Target, a NUDIX hydrolase domain-containing protein from Rhizobium: MATQSGLILFGLTAIVRTVDDQIIVTVRSLTAHQNPGALYLIGGYAEPCESDGPVDLFDEAKREVEEEIAVFDIDRSASYGVGLAYDPTFCHPELFLLMPSKSTATIIVAGAGNAPDRNEASQLLACPTGNFIDENGPFGSLPKTWSFIKARQFLQQHLF

Starting design, an 80-residue minibinder: MSEAEEAEKLFLKAMEELLDKIDEKVDEAGPDAKIKDLDVEVQMDLEKGKGIVKAKAIIENGEKVDEIDDAYDEKLEKLQ

Modelled complex:
Amino acid sequence: MATQSGLILFGLTAIVRTVDDQIIVTVRSLTAHQNPGALYLIGGYAEPCESDGPVDLFDEAKREVEEEIAVFDIDRSASYGVGLAYDPTFCHPELFLLMPSKSTATIIVAGAGNAPDRNEASQLLACPTGNFIDENGPFGSLPKTWSFIKARQFLQQHLF
Amino acid sequence: MSEAEEAEKLFLKAMEELLDKIDEKVDEAGPDAKIKDLDVEVQMDLEKGKGIVKAKAIIENGEKVDEIDDAYDEKLEKLQ
Repeated sequence: MATQSGLILFGLTAIVRTVDDQIIVTVRSLTAHQNPGALYLIGGYAEPCESDGPVDLFDEAKREVEEEIAVFDIDRSASYGVGLAYDPTFCHPELFLLMPSKSTATIIVAGAGNAPDRNEASQLLACPTGNFIDENGPFGSLPKTWSFIKARQFLQQHLF
Repeated sequence: MSEAEEAEKLFLKAMEELLDKIDEKVDEAGPDAKIKDLDVEVQMDLEKGKGIVKAKAIIENGEKVDEIDDAYDEKLEKLQ
């Protein structure tokens, strides 16, 4: 029997790291209606109330990566959550995951256009891990979503 | 507010409390702690007055492994 109503959104942010040590970053188009030009990361939601049993949040995040950028080679055993936080705008929990891919950044960026859920209003960029976690790095004054900022903070904590 | 809406609020709060416990364990394990698995479950059956809110986690820090498996069962019966 389906749940009567309840909706718990569990946010997921995937920090996809390539075999050549790049972080996959998304940038919204300057013509987007929401957050034009903003930096963000692959992500989505799990809805535990809509499932008949436990929801594996790692599998859900992996599905989001597959659907949004057509990367099917995330190494589950090498993946880990770098932190949990509550989204201050939408008031739901969010799991932040480092998700290593066995592909290079060039292959991922070139192949993302084939993803069924690829957002035409955004671009993929690849950024060396060291530049991603550096608050003074190449992303300087560009707007950033909360999840991008938190992901950077959590990942920096784990790598140093 | 309907009974279903009240139950949803209680379940959301219970899930937040379970996740806060996980956060506390991660903080206690230290800055190098890794969440290696996190499963969540919410099942509600208001007609039977039963429900489950569960969180299961595996947290590693080097060789140390902590497992969390906490649940709030049958919490809906207390709404009446």

The binder's first strand runs along the site, making backbone hydrogen bonds with the target's G81, L57 and V55. Its first helix lies against the target's F10, L84, Y86 and P93. All structures and outcomes here are computed predictions, with no experimental measurement behind them.

What do E8M and F11L do in the first helix?

The mutant is expected to be a stronger binder and becomes the parent sequence. E8 only brushed the target's S5 and G6, whereas M8 lies against G6, L7, I8 and C49. Methionine plausibly suits this mostly nonpolar patch, though the edits are not tested separately. Position 11 grazes the target's I8 either way.

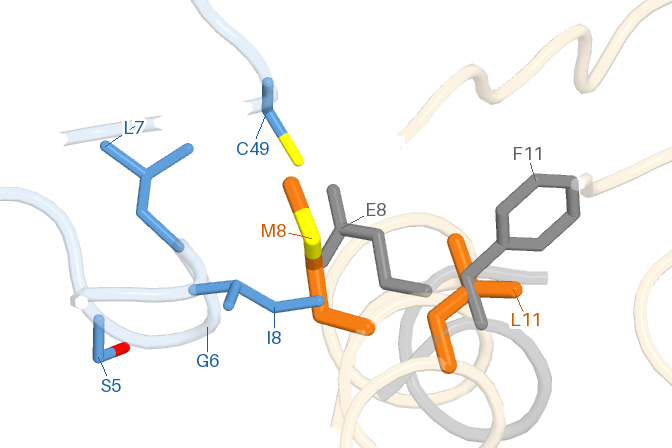
E8M and F11L near target residues S5 to I8 and C49, with old side chains gray, new ones orange and the target's residues blue. Throughout, dashed lines are the polar contacts of just the one model drawn; only those that persist from model to model count as bonds in the text.

How does a mutant with M15R, D23M and V40M compare?

Predicted binding is about the same, so the parent sequence stays. R15 hydrogen-bonds to the target backbone at I8 and L9, and M23 settles on L84 and Y86. M40 keeps F10 but gives up the target's P48 and L57, so gains and losses may cancel.

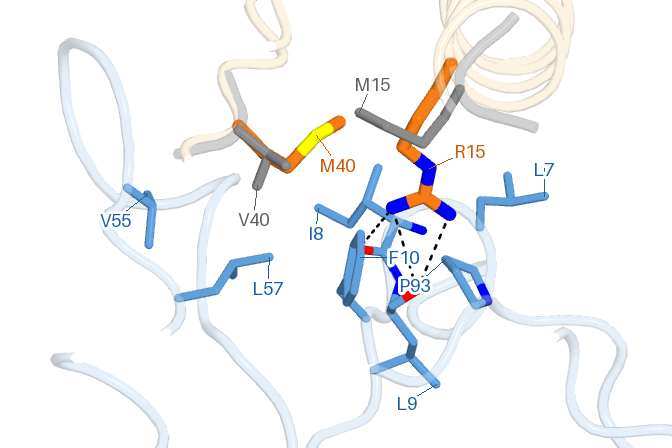
V40M and M15R beside the target's I8, L9, F10, L57 and P93.

What follows from E16Q, L19Q and Q43E?

A far weaker binder is expected, and the edits are dropped. L19 covered the target's F10 and P93, while Q19 shifts to L84 and Y86. A polar amide is probably a poor match for this hydrophobic surface. Position 16 also loses its backbone hydrogen bond to Y86, and position 43 its bonds to the target's S51 and D52.

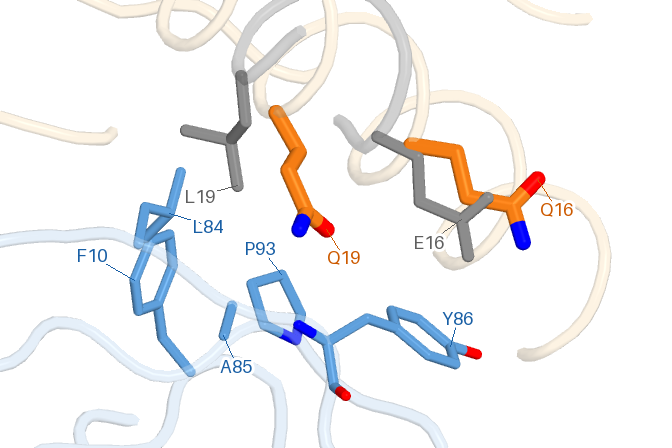
L19Q and E16Q with the target's F10, L84, Y86 and P93.

What if E16D is paired with V40M?

The mutant is expected to bind about as well as the parent sequence and is not kept. The shorter D16 still touches and hydrogen-bonds to the target's Y86. M40 loses P48 but holds F10, L57 and the backbone bond to V55, leaving the interface much as it was.

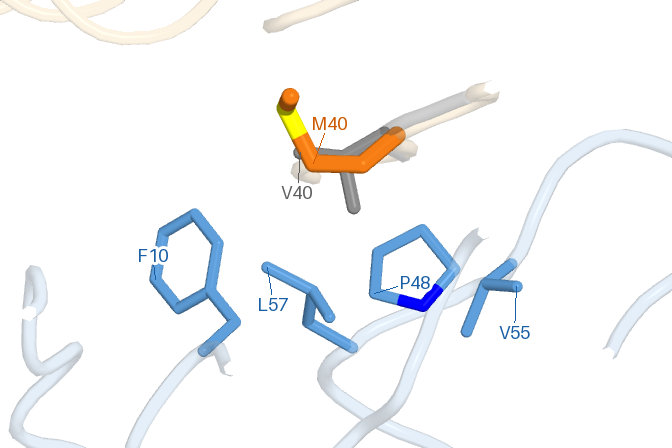
V40M among the target's F10, P48, V55 and L57.

Where do M8E, L12R, P31E and D37S lead?

Expected binding is essentially unchanged, and the parent sequence stands. Position 8 gives up its close fit to the target's N-terminal loop, and S37 loses both a salt bridge to R76 and a likely repulsion from D56. Positions 12 and 31 had only glancing contacts. Either these effects balance, or M8 matters less than its contacts suggest.

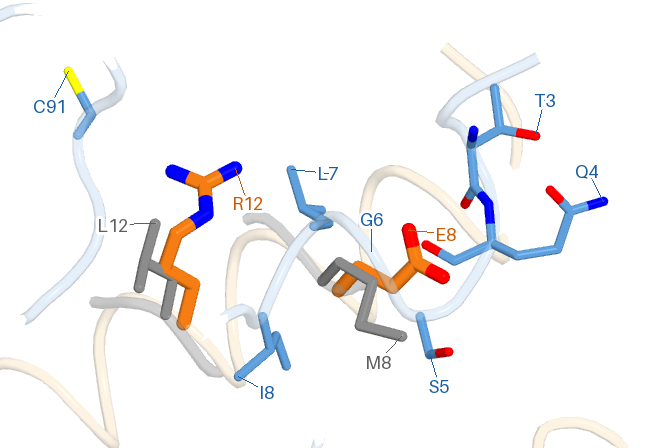
M8E and L12R near the target's S5, G6, L7, I8 and C91.

How do I35F and K36Q affect the first strand?

This mutant is expected to be a weaker binder and is set aside. F35 keeps the backbone bond to the target's G81 and adds contact with L95. Q36 lacks the hydrogen bonds that lysine made to the backbone of the target's S77 and S79. That loss is a plausible cause, although the bulkier F35 could contribute.

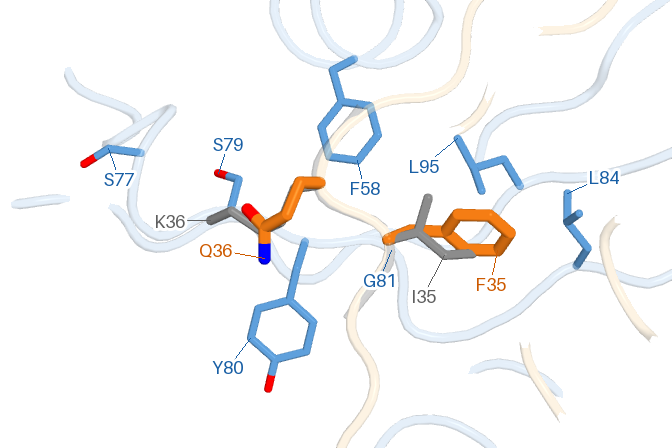
I35F and K36Q with the target's S77, S79, G81, L84 and L95.

What about L11V together with D32L?

The prediction is for a weaker binder, so neither edit stays. V11 now rests on the target's I8 and L32 on H158, both only grazed before, while the binder's M8 loses C49. These contacts do not readily explain the decline.

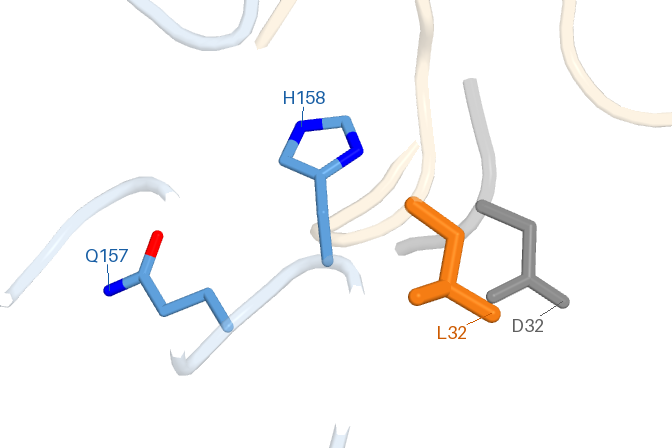
D32L next to the target's Q157 and H158.

What comes of E5L, K36Y and D39Y?

The mutant is expected to bind more weakly and is discarded. Y39 replaces a like-charge pairing with a hydrogen bond to the target's D56, which looks helpful, and L5 is peripheral. Y36 leans on the target's Y80 but loses the bonds to R76, S77 and S79, again suggesting a cost to removing this lysine.

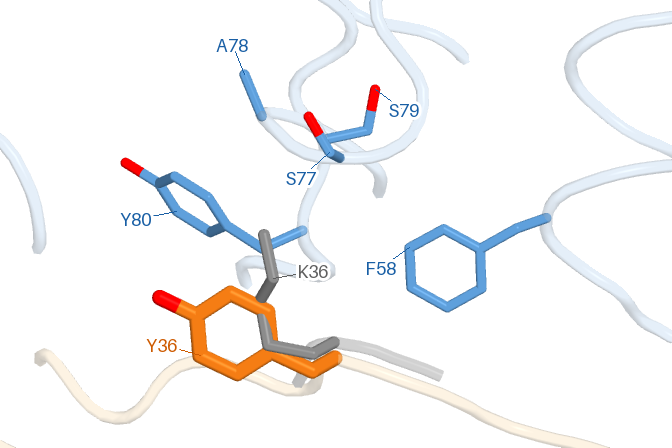
K36Y beside the target's F58 and S77 to Y80.

How does the design respond to L11F, K34E, K36E and L38K?

It is expected to be a far weaker binder, with no reliable placement on the target, and the parent sequence is retained. Only the old contacts offer clues. L38 sat against the target's L57 and L95, where a charge would be costly to bury, and glutamate cannot donate K36's side-chain hydrogen bonds. Positions 11 and 34 change too, so the cause is uncertain.

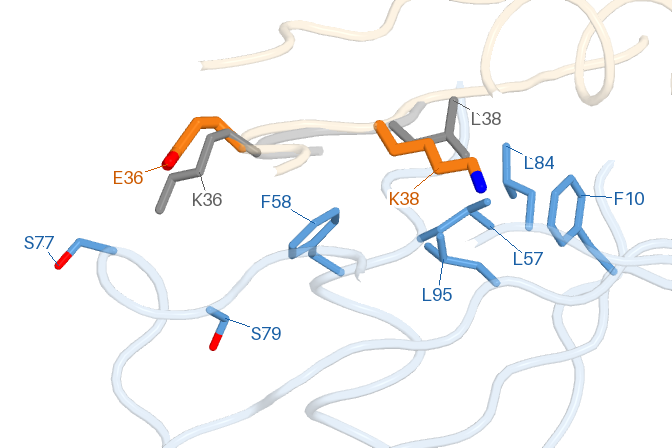
L38K and K36E, laid onto the parent sequence's pose, near the target's L57, S77, S79 and L95.

What is the effect of L19F, A33S and K34E?

No real change in binding is expected, and the edits are left behind. F19 leaves the target's F10 but spreads over L84, A85, Y86 and P93, suggesting room for another hydrophobic side chain. S33 keeps the backbone bond to H158. E34 still lies on Y80, so K34E looks tolerable, at least in this company.

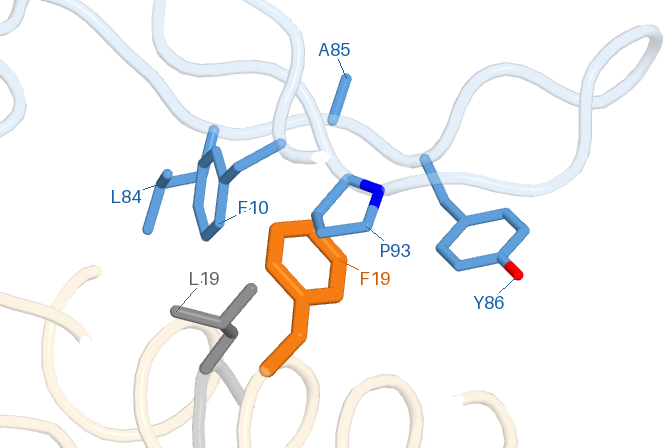
L19F with the target's F10, L84, A85, Y86 and P93.

What happens with A7L, D32G and V40M?

The result is expected to be a stronger binder, and it takes over as the parent sequence. The contacts leave the gain unexplained. The binder's L7 has no lasting contact with the target, G32 skims H158 as aspartate did, and M40 sits as it did alongside E16D. Leucine might steady the helix, or glycine ease the loop.

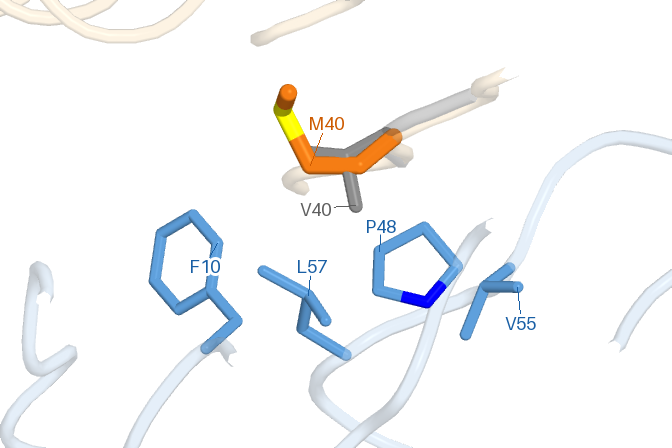
V40M with the target's F10, P48, V55 and L57.

How do E16Q, K36L, V42M and Q43N fare?

They yield what is expected to be a weaker binder and are not carried forward. M42 adds contact with the target's I8, and N43 stays marginal. However, Q16 lets go of Y86, and leucine at 36 has no polar group to offer the backbone of S77 and S79. Either loss could be responsible.

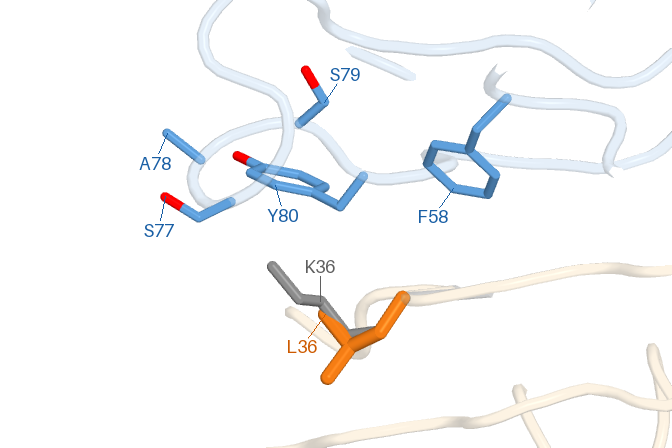
K36L near the target's F58 and S77 to Y80.

What do D23H and K36E bring?

The mutant is expected to be a far weaker binder, with no dependable bound arrangement, and is dropped. D23 had rested on the target's L84. K36 reached the backbone at S77 and S79, around the end of a target helix, where exposed carbonyl oxygens would welcome a positive charge and repel glutamate. H23 may share the blame.

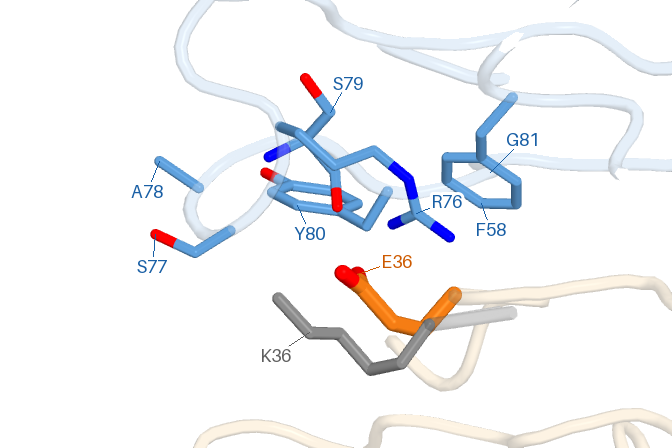
K36E, laid onto the parent sequence's pose, beside the target's R76 to G81.

And E41I, V42L and Q43M, further along the strand?

Much weaker binding is expected, so the parent sequence remains. I41 touches the target's G53 and P54 as glutamate did, L42 trades P48 for I8, and M43 loses a faint contact with D52. Such modest shifts hardly account for so large a drop, though two polar residues do turn hydrophobic without finding new partners.

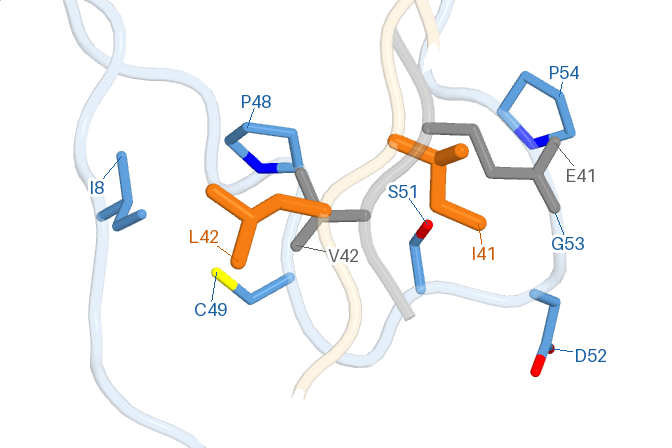
V42L and E41I with the target's I8, P48, C49, G53 and P54.

What results from M8Q, I35K and K36D?

This is expected to be a far weaker binder that the prediction cannot place with confidence, and it is not kept. I35 had lain on the target's G81 and L84, an unpromising spot for a charge, and position 36 again turns acidic. M8Q removes a hydrophobic partner for the target's L7 and I8, but glutamate was tolerated there earlier, so the strand edits seem likelier causes.

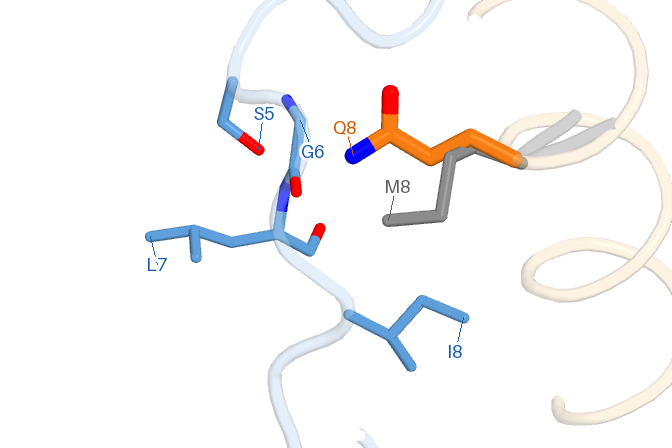
M8Q, laid onto the parent sequence's pose, near the target's S5 to I8.

How does the combination of E16D, L19V, D23M and A55M turn out?

A stronger binder is expected, and all four edits are kept. V19 retains the target's F10 and P93 and adds Y86, D16 gains a backbone hydrogen bond to Y86, and M23 extends from L84 to Y86. From the second strand, M55 reaches F10, where alanine made no lasting contact. Fuller cover of these aromatic residues probably helps, though E16D and D23M each appeared earlier in mutants with no predicted gain.

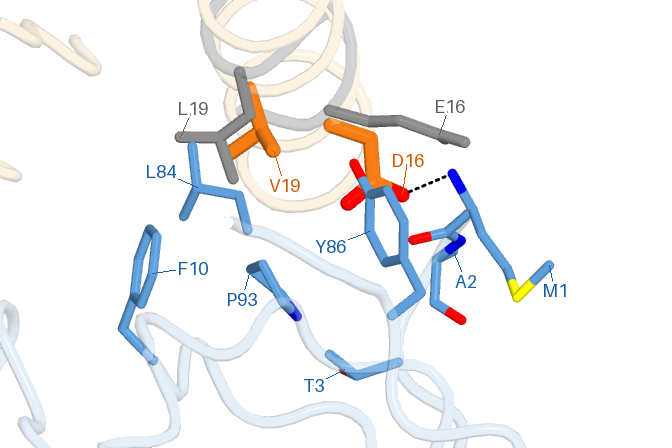
L19V and E16D with the target's F10, L84, Y86 and P93.

That mutant is the best design overall and is expected to be a far stronger binder than the start: MSEAEELMKLLLKAMDELVDKIMEKVDEAGPGAKIKDLDMEVQMDLEKGKGIVKMKAIIENGEKVDEIDDAYDEKLEKLQ

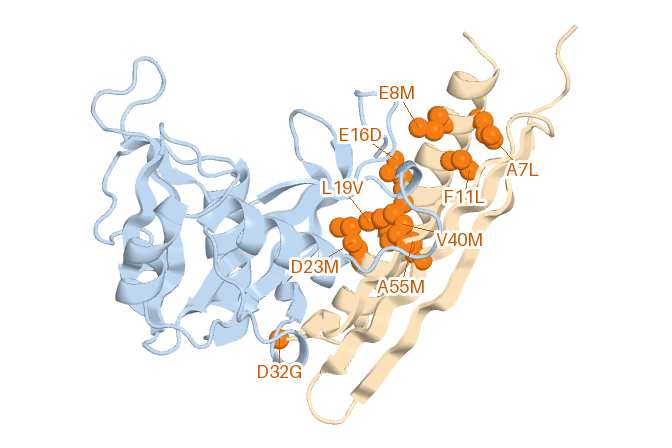
The final complex, with the target pale blue, the binder pale orange and side chains that differ from the start as orange spheres.

The predictions favor a binder strand whose backbone pairs with the target's G81, L57 and V55 through positions 35, 38 and 40. Hydrophobic side chains at 35, 38, 40 and 42 cover the target's L84, L95, F10 and P48. Lysine is preferred at 36, facing the backbone near S77: every mutant replacing it is expected to be weaker, although each carries other edits.

On the helix, the predictions favor nonpolar residues at 19 and 23 over the target's F10, L84, Y86 and P93, with M55 joining from the second strand. Aspartate or glutamate at 16 keeps contact with Y86, and methionine at 8 fits near I8 but seems dispensable. Judging from combined edits, the changes to avoid are an acid at 36, a charge at 35 or 38, glutamine at 16 or 19, and making 41 to 43 wholly hydrophobic.